User: The target is PTS glucose transporter subunit IIA from Erysipelotrichaceae.

Target sequence: MLNLFKKEIQICSPVAGRTQNIESVNDPMFSQKMMGDGIAISPSEGKFYAVESGVLSAFFPTMHAYGITCDNGVEILVHLGIDTVNANGNGFTSTKKQGDRIEKGDLIITVDLDNLKQTYDMTTMVVITNLNNKTIIKKNIDQNVTHSDTILTLK

Starting binder: MKKYTEEEFEEKLEKFKAFYKEETKGYTEEERKKFKSRFVDRVGDYFNFAFGSYNVEEALEELEE

The two are predicted to dock like this:
């Protein structure tokens, strides 16, 4: 059996917006890929969704980020804006909690985007913290997307 | 399944320390102190997610302010 039939993994955008290279993010810990390789989105809406199915294995008390251990073994961190931990949960709401089982496209966090943008750069980072022996083969950069659109393809 | 070996954990920690030292070159003491606080918090969250409940705060407190 040839390995050419290995399944591609499609990671969806967490949020409606416009995609950009992770290197363009105004935070060196992300732009230099210290947190992992990935992609960024300038959000146009305040609803943030599960990018893959799995377990919500990290959900920070301030709701500025969430981490998914995917069913395929890939680990993904979604970080909402830059320095948004300093909002201390103000403007964030969620019905989810750490440890929850989630399905791709589930709503995870709702933010008051217009209010938060007054103080914070809301550029959102999707970084792969564990590739699980996979490779990012495509990034959909400079695209207008919704949460149902693929932004990263792994194989 | 174990996410990372001990060797992978230590290698990643050293990469963050090296990043900190290079990034803070030329910072004033005030800039370093502010950046260190953000760095420790963010890196701590990363390790908690990526490696489970590993505590790295002690190792990061030795970084120059």
């Amino acid at each position: 059996m040839l390995n050419l039939f290995k399944k591609e993994i499609q990671i969806c955008s967490p949020v409606a917006g416009r995609t950009q290279n992770i290197e363009s993010v105004n935070d060196p810990m992300f732009s230099q890929k210290m947190m992992g390789d990935g992609i960024a989105i300038s959000p146009s809406e305040g609803k943030f969704y599960a990018v893959e199915s799995g377990v919500l294995s990290a959900f920070f008390p301030t709701m500025h980020a969430y981490g998914i251990t995917c069913d395929n073994g890939v680990e993904i961190l979604v970080h909402l804006g830059i320095d948004t931990v300093n909002a201390n949960g103000n403007g964030f709401t969620s019905t989810k909690k750490q440890g929850d089982r989630i399905e791709k496209g589930d709503l995870i966090i709702t933010v008051d985007l217009d209010n938060l943008k007054q103080t914070y750069d809301m550029t959102t980072m999707v970084v792969i913290t564990n590739l699980n022996n996979k490779t990012i083969i495509k990034k959909n950069i400079d695209q207008n997307v919704t949460h149902s659109d693929t932004i990263l393809t792994l194989k | 399944m174990k996410k990372y070996t001990e060797e992978e954990f230590e290698e990643k920690l050293e990469k963050f320390k090296a990043f900190y030292k290079e990034e803070t070159k030329g910072y004033t003491e005030e800039e370093r102190k502010k950046f260190k606080s953000r760095f420790v918090d963010r890196v701590g969250d990363y390790f908690n997610f990526a490696f489970g409940s590993y505590n790295v705060e002690e190792a990061l407190e030795e970084l120059e302010e």

Reply: All structures here, and all gains, losses and neutral effects, are computed rather than measured.

User: In the first trial, binder R42 on helix 2 forms salt bridges with target D27 and D83 and rests against M29, F30 and M35. Is predicted binding enhanced by R42L?

Reply: Yes, enhanced, and it becomes the running best. Leucine gives up both salt bridges, keeps the three nonpolar partners and adds target H79. This greasy patch probably suits a hydrocarbon better than a partly buried charge.

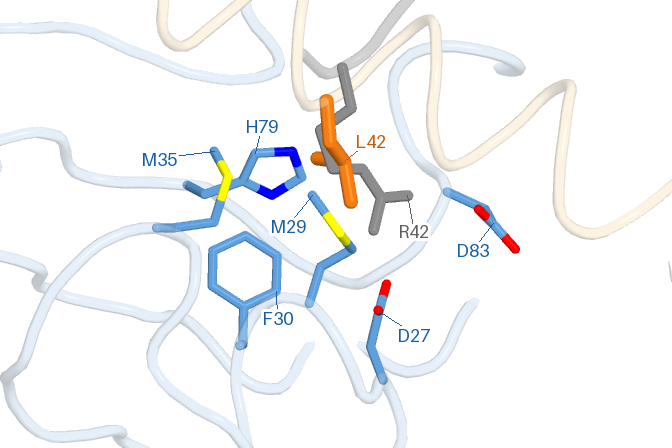
R42L near target D27, M29, F30, M35, H79 and D83, with the old side chain gray, the new orange and target residues blue. Dashes in these pictures mark polar contacts in a single prediction; the discussion ignores those that don't recur across predictions.

User: Binder F19 covers target P28, M29, Q32 and M34; E23 touches P28 and hydrogen-bonds to Q32; Y46 meets M35 and T129. Tighter or looser after F19Q, E23M and Y46H?

Reply: Far looser in the prediction, so the running best stands. The variant finds no reliable placement on the target. Making two aromatic contacts more polar may be responsible, but the mutations cannot be separated.

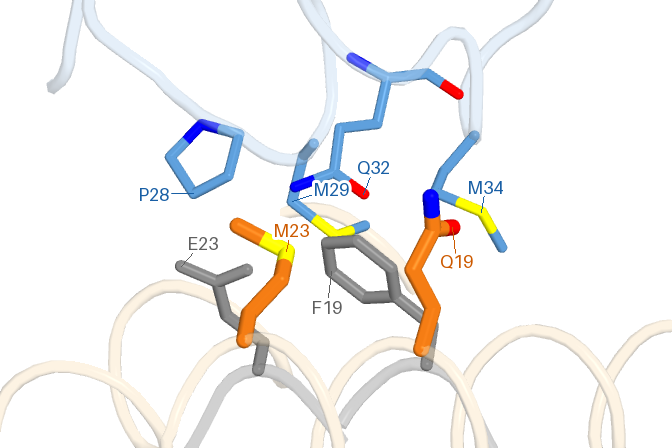
F19Q and E23M, overlaid on the earlier pose, near target P28, M29, Q32 and M34.

User: Binder K3 pairs with target E75, and F16 lies against M29 and M34, near F19. Suppose K3E, F16I and F19Y were introduced. What would happen?

Reply: Binding is predicted to weaken greatly, and they are dropped. Again the binding position is uncertain. Charge repulsion at target E75 or disturbed aromatic packing could contribute.

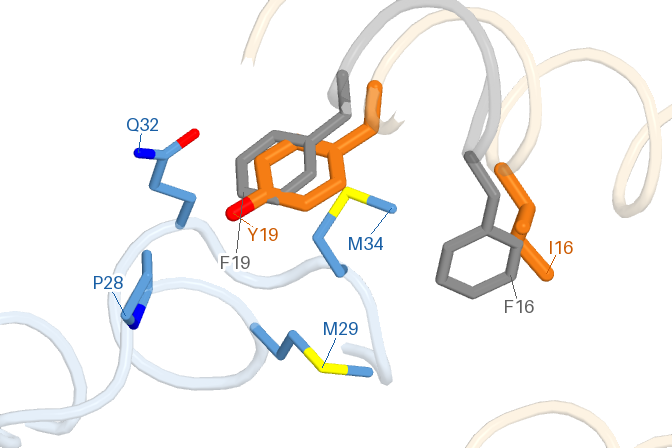
F19Y and F16I near target P28, M29, Q32 and M34.

User: Binder K15 grazes target M34, and E23 has its P28 and Q32 contacts. In what direction would K15H with E23L move binding?

Reply: Downward in the model, so neither stays. H15 hydrogen-bonds to the target M34 backbone, while L23 keeps P28 but cannot bond to Q32. That lost bond may matter, though neighboring contacts also shuffle, with binder F19 leaving P28.

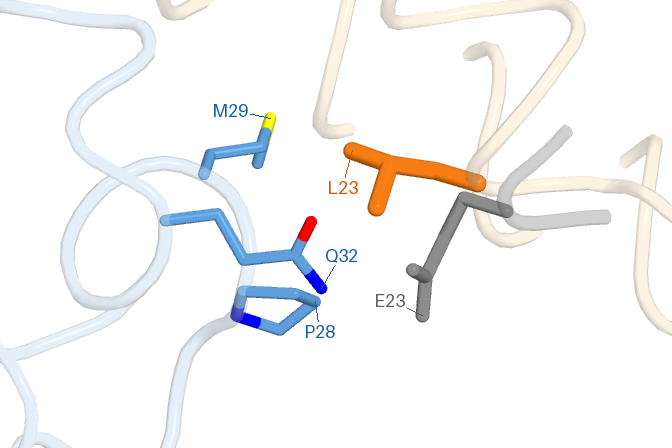
E23L near target P28, M29 and Q32.

User: Binder F49 nestles among target A58, G67, I68, E75, I76, L77 and T129. Is binding enhanced by F49Y?

Reply: No, predicted binding is greatly diminished, and F49 stays. Tyrosine retains only A58 of those partners, and binder L42 loses target H79. The snug, largely nonpolar pocket seems to accommodate the added hydroxyl poorly.

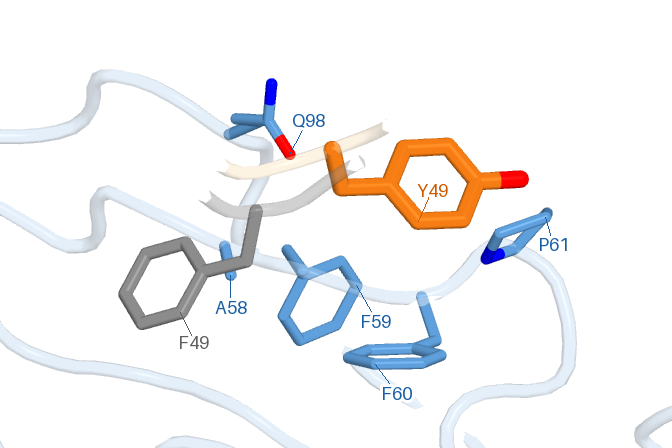
F49Y, with the old binder overlaid on the new pose, near target A58, F59, F60, P61 and Q98.

User: Binder L42 sits in its methionine-rich patch, Y46 meets target M35 and T129, and N48 touches F60. Tighter or looser after L42E, Y46M and N48E?

Reply: Much looser, as modelled, and all are discarded. E42 hydrogen-bonds to target H79 but loses F30 and M35, M46 loses T129, and E48 has no lasting contact. Reduced nonpolar coverage is a plausible shared cause.

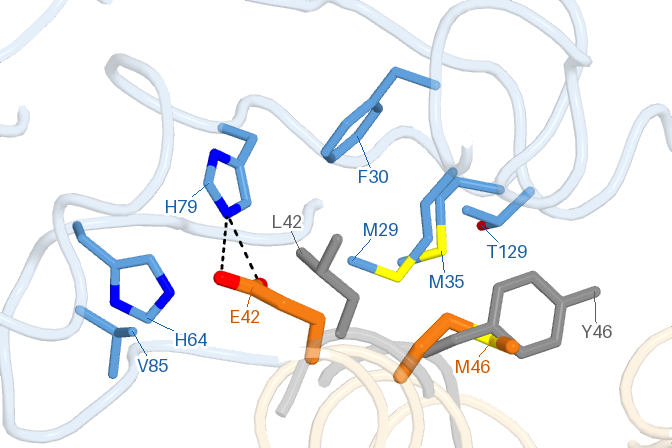
L42E and Y46M near target M29, F30, M35, H79 and T129.

User: Binder D45 touches target F60 and hydrogen-bonds to H64, while K15 only brushes M34. Suppose K15E and D45E were introduced?

Reply: Predicted binding improves, giving a new running best. E15 settles against target M34, and E45 keeps its contacts while also leaning on H64. Glutamate's extra carbon may give position 45 better reach, but either mutation could supply the gain.

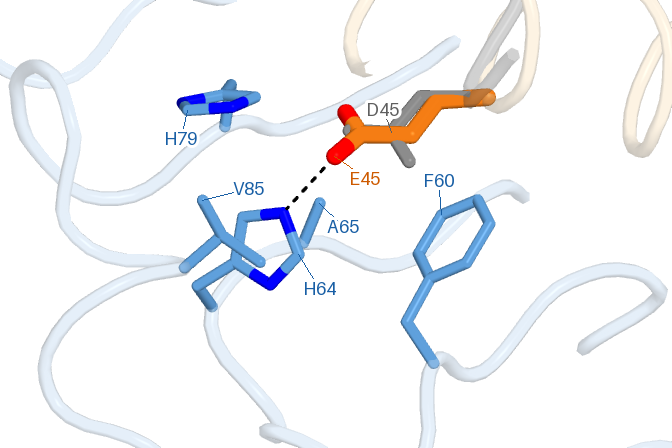
D45E near target F60, H64 and H79.

User: Binder Y4 and V40 have no persistent target contact, and Y46 still meets M35 and T129. Which way would Y4F, V40A and Y46F move binding?

Reply: Downward, by prediction, so the running best is unchanged. F46 keeps both partners, and the other two remain uninvolved. The contacts do not explain the decline.

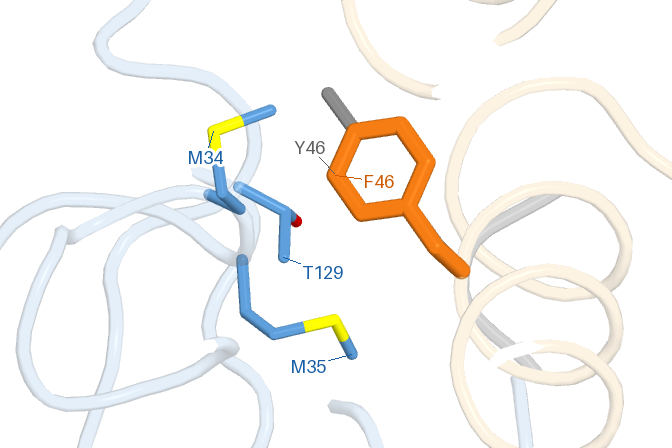
Y46F near target M34, M35 and T129.

User: Binder K2 makes no regular contact, N48 touches target F60, and A50 grazes E75. Is binding enhanced by K2A, N48A and A50M?

Reply: Yes, enhanced in the prediction, and all three join the running best. M50 reaches target T129, A48 only skims F60, and A2 stays free. Binder K3 also regains a salt bridge with E75. Methionine may extend the packing beside F49, although no mutation is isolated.

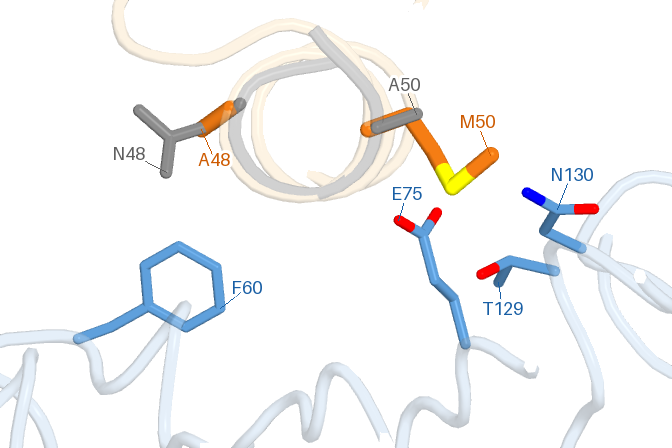
A50M and N48A near target F60, E75, T129 and N130.

User: Binder E23 contacts target P28 and Q32, Y46 contacts M35 and T129, and Y27 has no steady partner. Tighter or looser after E23Q, Y27K and Y46F?

Reply: Looser, as computed, and none is kept. Q23 holds P28 without the Q32 bond, F46 keeps its partners, and K27 gains none. Binder E15 and F35 also lose target M34 and P28, so that edge may sit less snugly.

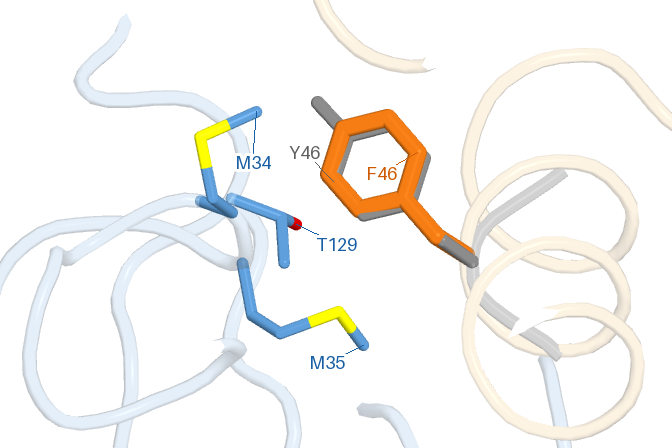
Y46F near target M34, M35 and T129.

User: Binder V43 brushes target M29, and E65 has no lasting contact. Suppose V43I and E65K were introduced along with Y46F?

Reply: Binding is expected to weaken sharply, so they are set aside. Contacts at all three positions are essentially unchanged and offer no explanation. Y46F recurs in declining variants, which suggests the hydroxyl helps, but it always has company.

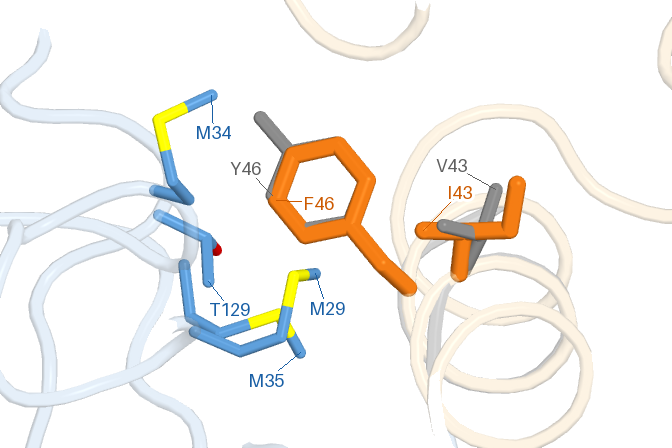
Y46F and V43I near target M29, M34, M35 and T129.

User: Binder Y54 and E58 lack steady target contacts, and V43 is still at the fringe of target M29. In what direction would V43I, Y54E and E58K move binding?

Reply: Downward in the model, leaving the running best in place. I43 presses more fully against M29, while the other two stay out of contact. The contacts leave this loss unexplained.

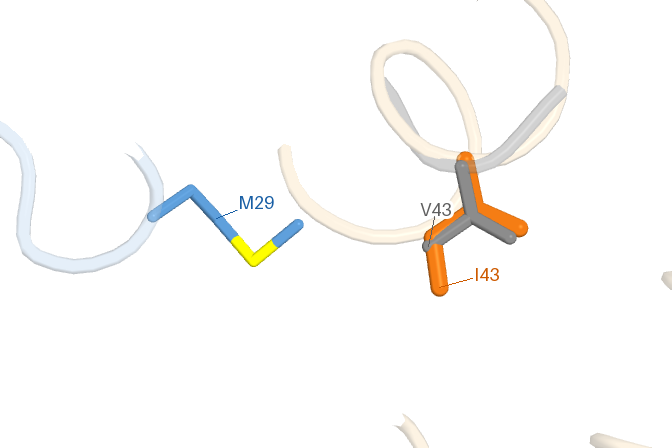
V43I near target M29.

User: Binder D41 just grazes target V85. Is binding enhanced by D41N?

Reply: No, predicted binding is essentially unaltered, and D41 stays. Asparagine makes the same glancing contact, so charge seems unimportant at this peripheral spot.

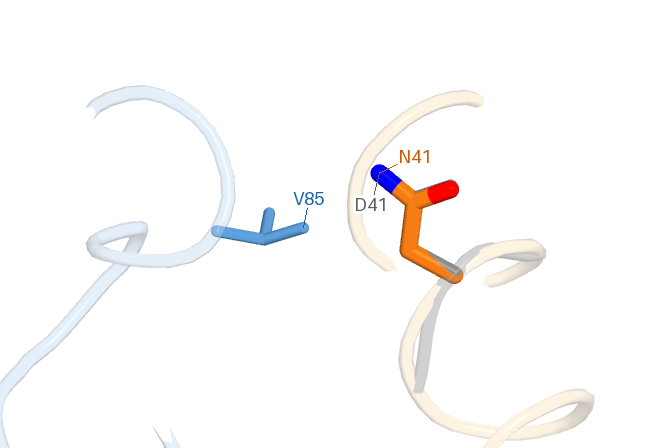
D41N near target V85.

User: Binder E23 still touches target P28 and bonds to Q32. Tighter or looser after E23Q together with D41N?

Reply: Neither, really, in the prediction, and the running best holds. Q23 keeps both interactions this time, and N41 still skims V85. Position 23 apparently can manage with an uncharged hydrogen-bonding group.

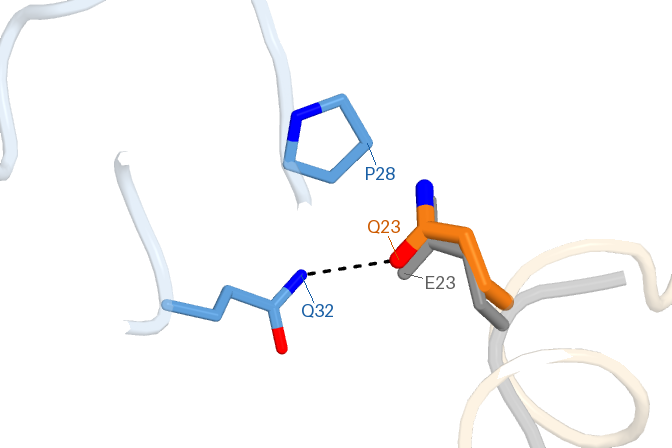
E23Q near target P28 and Q32.

User: Binder Y4 now hydrogen-bonds to target E75 and N130, F19 covers P28, M29, Q32 and M34, and F39 touches M29. Suppose Y4E, F19W and F39L were introduced?

Reply: Predicted binding falls steeply, and they are dropped. W19 keeps its partners and adds a Q32 hydrogen bond, and L39 keeps M29. However, E4 loses both bonds, and binder K3, L42 and F49 lose target E75, H79 and I68, respectively. Repulsion near E75 or tryptophan's bulk may unsettle the interface.

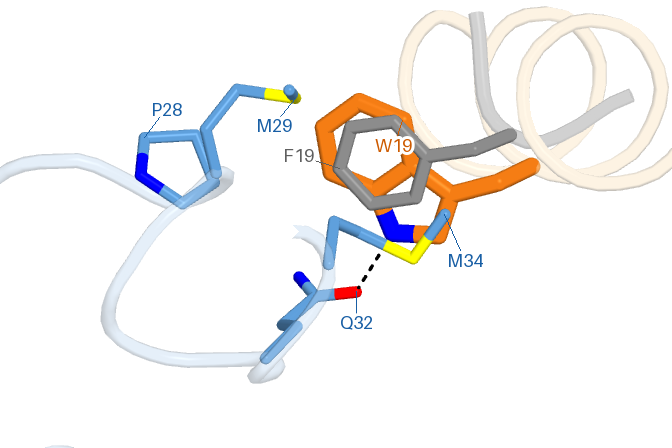
F19W near target P28, M29, Q32 and M34.

User: Binder F49 still fills the pocket lined by target A58, G67, I68, E75, I76, L77 and T129. Which way would F49Y move binding in the current running best?

Reply: Downward again, as modelled, so F49 remains. Tyrosine stays in the pocket this time and hydrogen-bonds to the backbones of target I68 and I76, but loses its packing with I68 and L77. The new bonds apparently do not repay the cost of burying a hydroxyl.

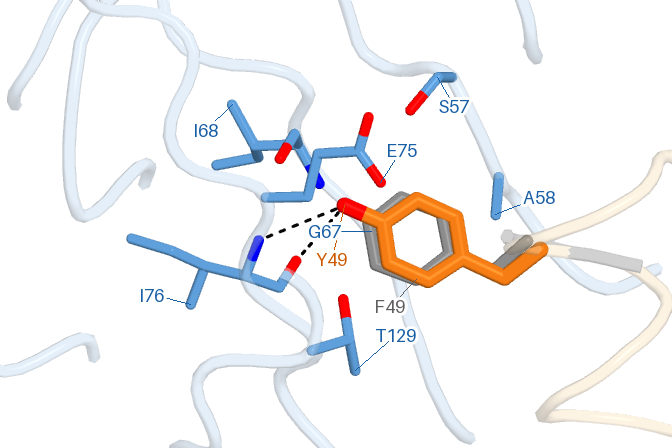
F49Y near target A58, G67, I68, E75, I76 and T129.

User: Which design is best overall, and what does this target want?

Reply: The best carries K2A, K15E, R42L, D45E, N48A and A50M. It is predicted to bind far better than the start, with a confidently modelled interface.

Final binder: MAKYTEEEFEEKLEEFKAFYKEETKGYTEEERKKFKSRFVDLVGEYFAFMFGSYNVEEALEELEE

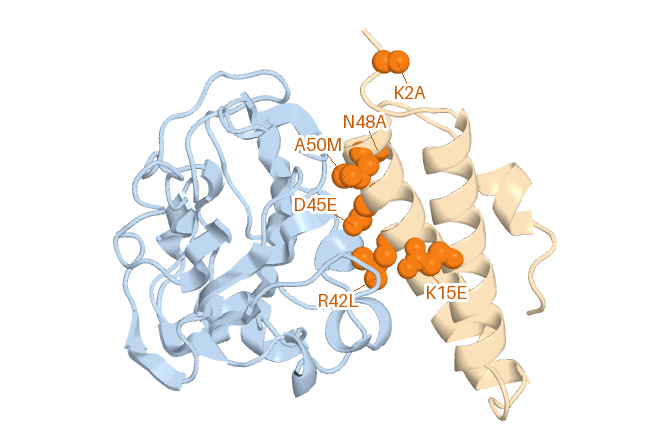
The final complex, with the target pale blue, the binder pale orange and side chains that differ from the start as orange spheres.

The predictions favor a nonpolar center. The clearest evidence, from single mutations, supports binder L42 against target M29, F30, M35 and H79, and F49 in the pocket around I68 and L77. Grouped mutations suggest keeping binder F16 and F19 over target M29 and M34, and Y46 against M35 and T129, with M50 alongside.

Around that center, they favor polar partners: binder E45 for target H64 and H79, glutamate or glutamine at 23 for Q32, R38 for D27 and D83, and K3 and Y4 near E75. Binder position 41 accepts aspartate or asparagine.

The predictions argue against a hydroxyl at binder position 49 or a charge at 42 and, less firmly, against acids at 3 and 4 or replacing F19 or Y46. An added hydrogen bond does not ensure better predicted binding when it comes at the expense of nonpolar packing.